Client: What is the target?

Consultant: It is a helix-turn-helix domain-containing protein from Solirubrobacterales, possibly just one domain of it.

Client: Here is the target sequence: MIDPLSVREAAQRLAVSPVAVRQQIAGGRLPAIKRGRDWWVDPRAVERMRRLPARSGRPLSASLAWAVLLLASGDEEAADRVVQHPRYRTRARAWLREHALSEAAPRLRARAVLEDFDAHPSELRRIAARPDVLLTGASAGAVVRLVGKPSAVEVYASAGRREAMMQRHALTPGSGPVRIRWVADEIWNALRANGEKRAPRSAVLLDLLESDEPRARREAVRALASLRS

And the starting design, a minibinder: MSGLSPEAARQLERVARRNPRAYRAFLRQVARSGLSDRDAARVLNRNVANLRAVGFDSEDIEYYLEGLFEMAEYYARYGDRSFRRFMLSSR

Where do they meet?

Consultant: The target's site includes the arginines R125, R126, R130, R161, R168 and R192, nonpolar A128, A129, P131, L135 and L146, and a loop carrying K197 and R198. The binder faces it mainly with helix 4 and the preceding loop, helped by helices 3 and 5. Every structure and outcome here is a computed view of the interface, not a laboratory measurement.

Client: The first round mutates the binder with G55->S. Does that raise, lower or preserve predicted binding?

Consultant: It lowers it. G55, in the loop before helix 4, grazes the target's V143, V144 and V147. Serine keeps no lasting contact, and the binder's E66 loses its salt bridge to the target's R126. The loop may need glycine's backbone freedom, so the starting design remains the current lead.

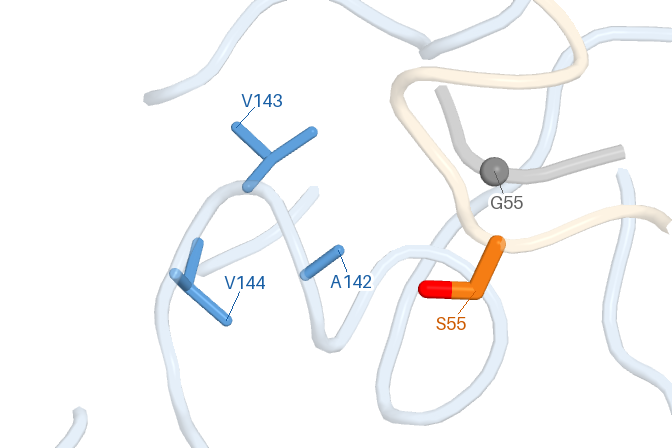
G55->S near the target's A142, V143 and V144, with the old side chain gray, the new one orange and target residues blue. Here and below, any dashes link polar atoms that lie close in one sampled model; a bond that most other predictions lack is treated as absent in the text.

Client: Claim: the R85->D variant is a better binder than the current lead. Do the predictions agree?

Consultant: They agree, and it becomes the current lead. R85, on helix 5, has no persistent contact with the target, and aspartate only brushes the target's R192. So light a touch explains little, but trading a positive charge for a negative one plausibly suits an arginine-rich surface.

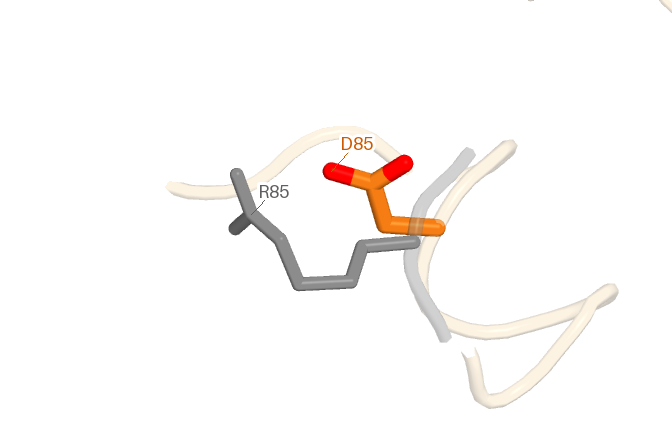
R85->D, with no target residue close enough to be drawn.

Client: With R85->D carried forward, would you expect S82->L to loosen the binder's hold?

Consultant: Yes, the predicted hold loosens greatly. Loop residue S82 has no regular partner, and leucine just reaches the target's N189. The binder's E66 gains a salt bridge to R168, but its F56 leaves L135, and its E59 and Y63 both leave R125. The bulkier side chain may disturb how the binder sits.

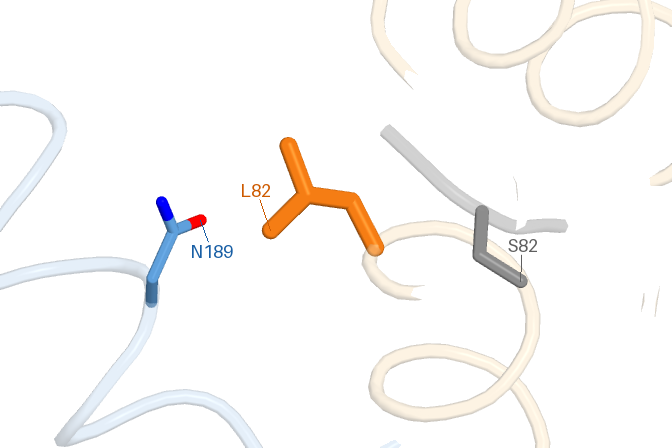
S82->L beside the target's N189.

Client: Consider Y63->L, on helix 4. What happens to predicted binding?

Consultant: It falls sharply. Leucine lies against the target's R125 and R126, as tyrosine does, but the binder's E70 loses its salt bridges to R130 and R161. An aromatic ring offers arginines a flat face that leucine lacks, which may help position the helix.

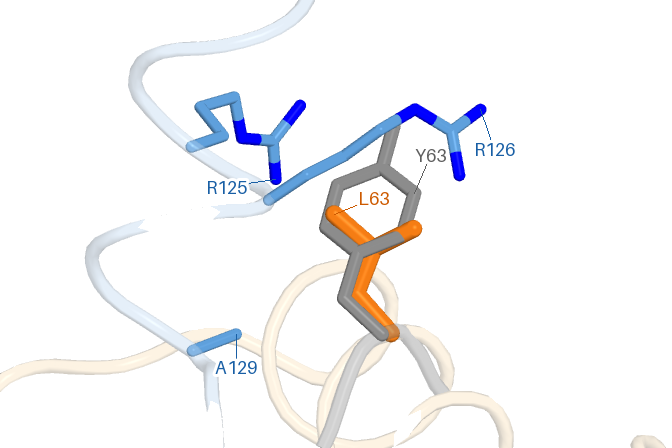
Y63->L with the target's R125, R126 and A129.

Client: Suppose I claim that V54->Q improves on the current lead. Agree or disagree?

Consultant: Disagree; it is predicted to bind worse. V54, on helix 3, rests against the target's R198, whereas glutamine meets K197 and the binder repositions. Its Y64 gains K197 and its M71 gains P131, but F56 loses A129 and L135, and Y64 also loses A129. A polar side chain probably fits poorly beside this nonpolar patch.

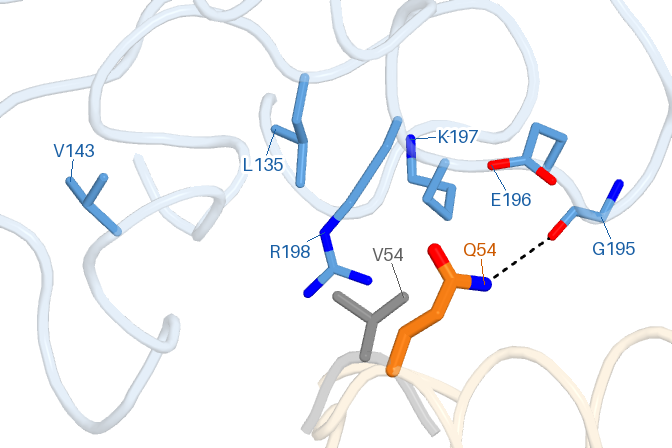
V54->Q among the target's L135, V143, G195, E196, K197 and R198.

Client: Would you expect N47->L to weaken the hold?

Consultant: Yes, it weakens in the prediction. N47, on helix 3, has no stable contact, while leucine reaches the target's G195 and the binder settles differently. Its V54, Y63 and Y64 pick up L135, A129 and R130 respectively, but E59 and Y63 lose R125, and E66 loses R126. The new packing apparently fails to repay those losses.

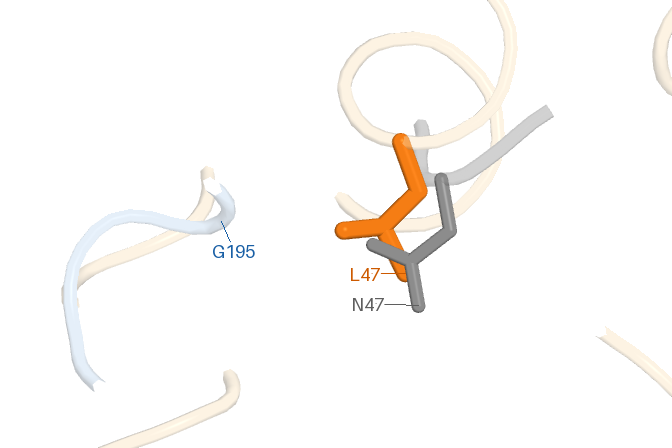
N47->L next to the target's G195.

Client: Take G67->M. Does modelled binding rise, fall or hold steady?

Consultant: It falls a long way. G67, on helix 4, skims the target's P131, and methionine presses against R130, P131 and R168. The binder's R46 gains a hydrogen bond to the backbone of N194, and its Y63 meets H169. However, E59 and Y63 lose R125, and Y64 loses A129. Glycine probably lets the helix lie close, where methionine acts as a wedge.

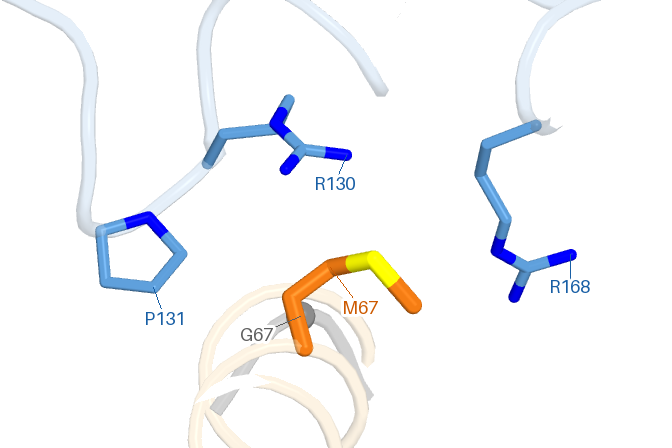
G67->M with the target's R130, P131 and R168.

Client: Claim: D60->Q makes a better binder. Do the predictions support that?

Consultant: No, they make it far worse. D60, on helix 4, forms a salt bridge with the target's R125. Neutral glutamine still touches that arginine but cannot pair with its charge. The binder's E66 also loses its bridge to R126, and E70 those to R130 and R161, suggesting that D60 helps anchor the whole helix.

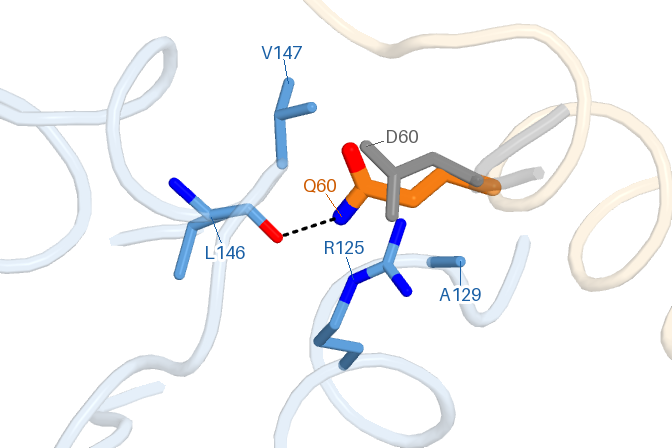
D60->Q near the target's R125, A129, L146 and V147.

Client: Would E66->P be expected to loosen the hold?

Consultant: Yes, drastically, and the variant has no reliable predicted placement on the target. E66 pairs with the target's R126 from the middle of helix 4. Proline removes the charge and cannot donate a backbone hydrogen bond, so it may also distort the main binding helix.

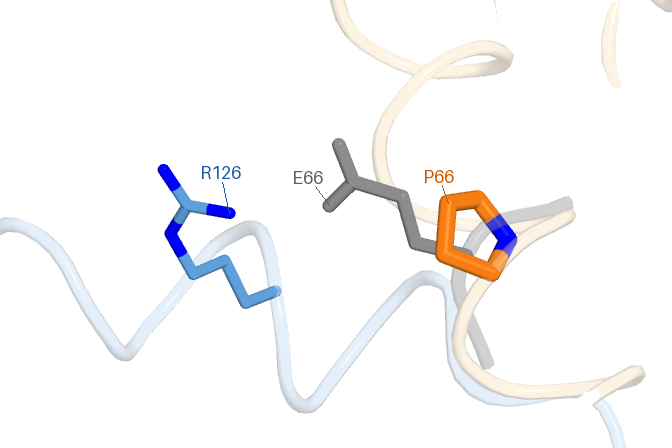
E66->P with the target's R126, the variant laid onto the earlier design's pose.

Client: Consider S90->H, in the binder's tail. Is predicted binding raised, lowered or preserved?

Consultant: It is lowered a great deal. Serine makes no consistent contact. Histidine nestles against the target's P131 and R192, hydrogen bonding to R192 and to the backbone of P131, while the binder's E66 loses its bridge to R126. These changes do not readily explain so large a drop.

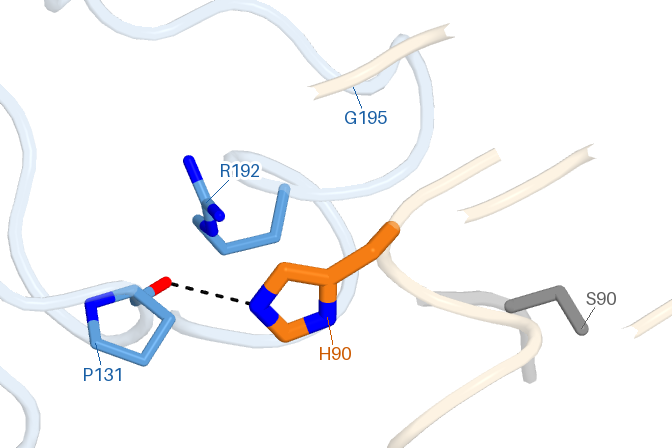
S90->H with the target's P131, R192 and G195, the old binder laid onto the new pose.

Client: Claim: D57->E binds better than the current lead. Agree or disagree?

Consultant: Disagree; it is predicted to be about equal, so D57 stays. Either acid in this loop position forms a salt bridge with the target's R125. Glutamate also reaches V147, and the binder's F86 gains contact and a backbone hydrogen bond with N194. Charge seems to matter more here than length.

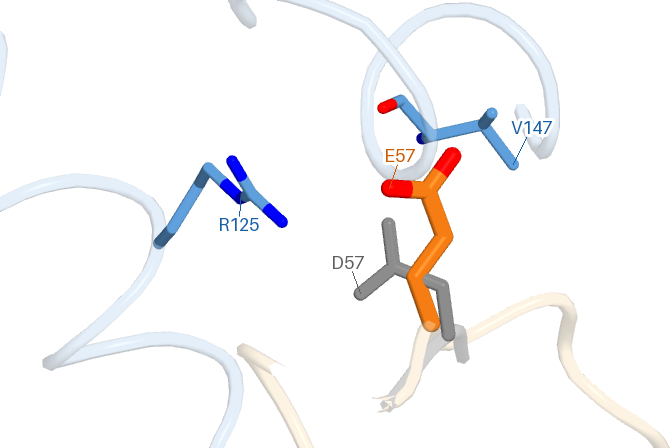
D57->E with the target's R125 and V147.

Client: Would you expect V54->S to slacken the grip?

Consultant: Yes, the computed grip slackens. Valine sits against the target's R198, which the smaller serine scarcely reaches. Together with the glutamine result, this suggests that position 54 needs nonpolar bulk.

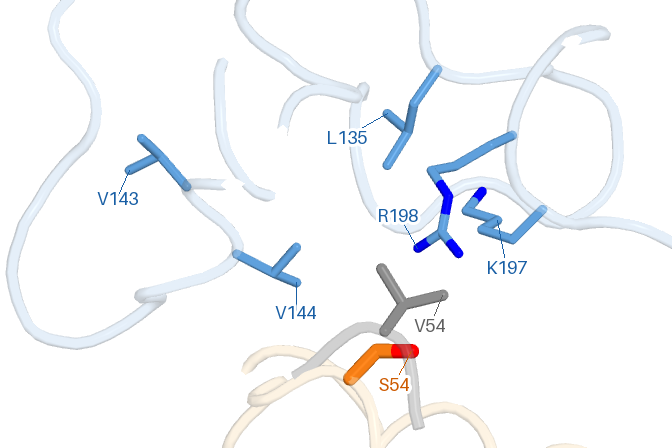
V54->S among the target's L135, V143, V144, K197 and R198.

Client: Consider Y74->E, on helix 4. Which way does predicted binding go, if it moves?

Consultant: Steeply down. Tyrosine lies against the target's R161, and glutamate forms a salt bridge with it instead. The binder's Y75 gains R161 and its M71 gains P131, but E70 loses its bridges to R130 and R161, and E66 its bridge to R126. The new acid may compete with E70, so even an arginine-rich site need not reward every added negative charge.

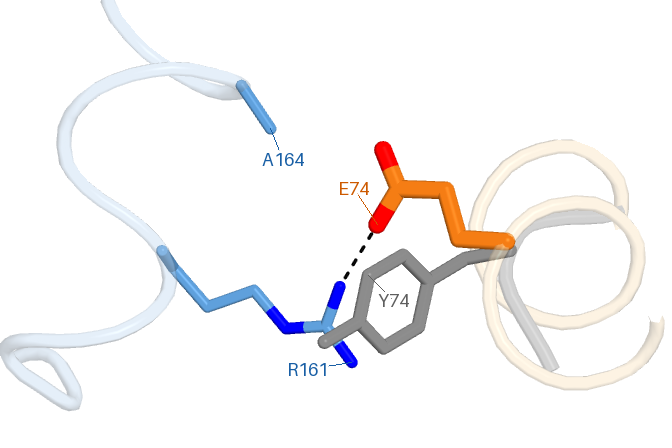
Y74->E with the target's R161 and A164.

Client: Claim: F56->L is an improvement on the current lead. Do you agree?

Consultant: I disagree; it is predicted to bind much worse. From its loop, F56 fits among the target's A128, A129, L135, L146 and K197. Leucine keeps the alanines and L146 but loses L135 and K197, so it probably underfills the pocket.

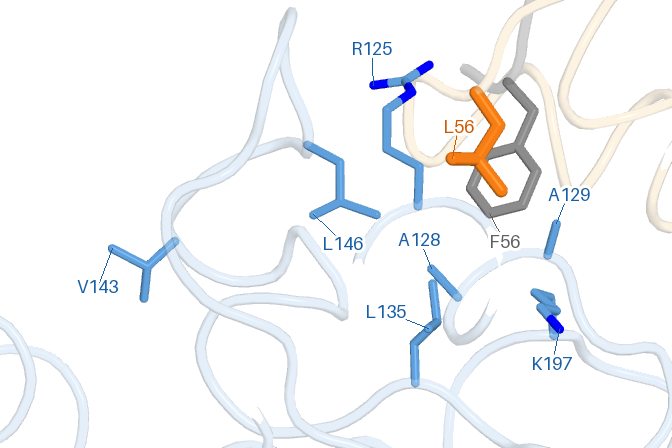
F56->L among the target's R125, A128, A129, L135, V143, L146 and K197.

Client: Would you expect F56->W to loosen the hold?

Consultant: Yes, the predicted hold is far looser, and no dependable binding position emerges. That leaves no new contacts to compare with phenylalanine's. Tryptophan may be too large for a pocket that leucine underfills.

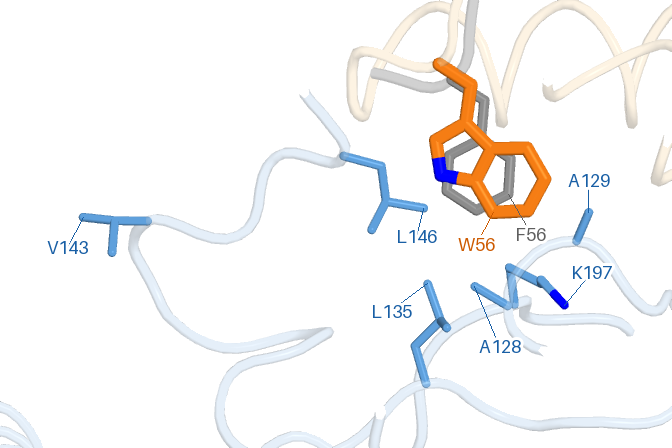
F56->W with the target's A128, A129, L135, V143, L146 and K197.

Client: Consider V54->I. Does it raise, lower or preserve predicted binding?

Consultant: It raises it, and this becomes the current lead. Isoleucine keeps valine's contact with the target's R198 and adds K197. It is likewise branched and nonpolar, and its extra carbon probably covers more of those residues' hydrocarbon stems, which polar glutamine and serine suit less well.

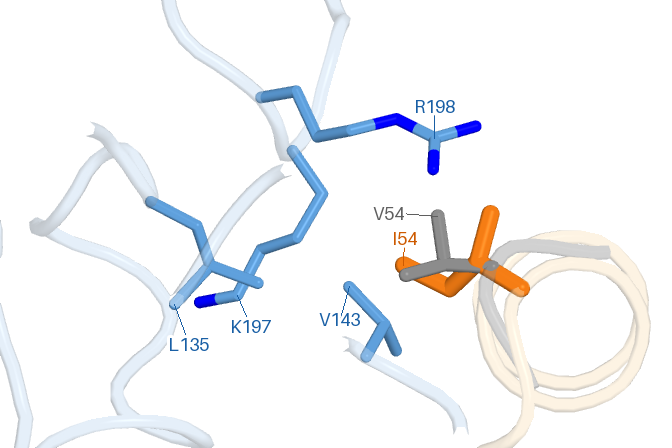
V54->I with the target's L135, V143, K197 and R198.

Client: Claim: adding R81->Q to R85->D + V54->I gives a better binder. Agree or disagree?

Consultant: Disagree; the prediction is about level, so R81 stays. This loop arginine touches and hydrogen bonds to the target's N189. Glutamine keeps no regular contact, and the binder's I54 loses R198. The link to N189 appears dispensable, though removing a positive charge might offset its loss.

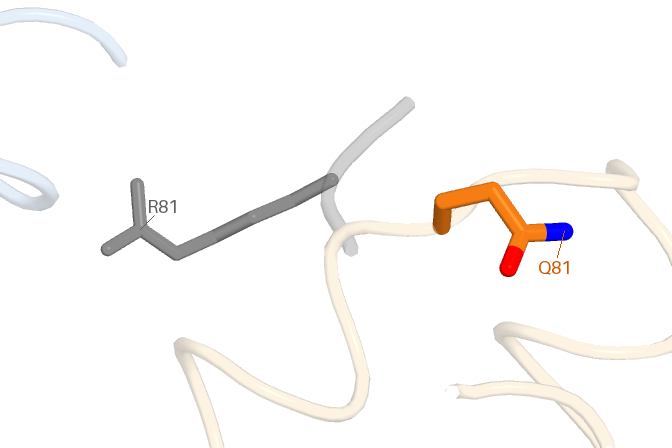
R81->Q, the old binder laid onto the new pose, with no target residue close enough to be drawn.

Client: Which design is best overall?

Consultant: The one carrying V54->I + R85->D. It is predicted to bind better than the start, with a confidently modelled interface.

Its sequence is: MSGLSPEAARQLERVARRNPRAYRAFLRQVARSGLSDRDAARVLNRNVANLRAIGFDSEDIEYYLEGLFEMAEYYARYGDRSFRDFMLSSR

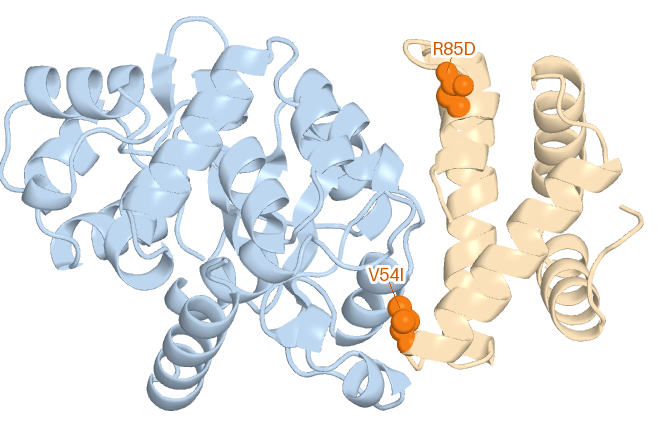
The whole final complex, with the target pale blue, the binder pale orange and the side chains that differ from the start as orange spheres.

Client: So what does this target want from a binder?

Consultant: The predictions favor acids placed to meet the target's arginines: the binder's D57, E59 and D60 at R125, E66 at R126, and E70 at R130, R161 and R168. Position 57 accepts either acid, and aspartate is preferred to arginine at 85. They also favor tyrosines at 63 and 74 lying against arginines, phenylalanine at 56 in the pocket by A128, A129 and L135, and isoleucine at 54 against K197 and R198. The binder's Y64, L68, M71 and F86 cover the area around the target's P131 and D132, though no round tests them.

The predictions argue against replacing the glycines at 55 and 67, putting proline in helix 4, neutralizing D60, making 54 polar, resizing F56, or adding bulk at 47, 82 or 90. A new contact is seldom enough when established ones with the target's arginines are lost along the way.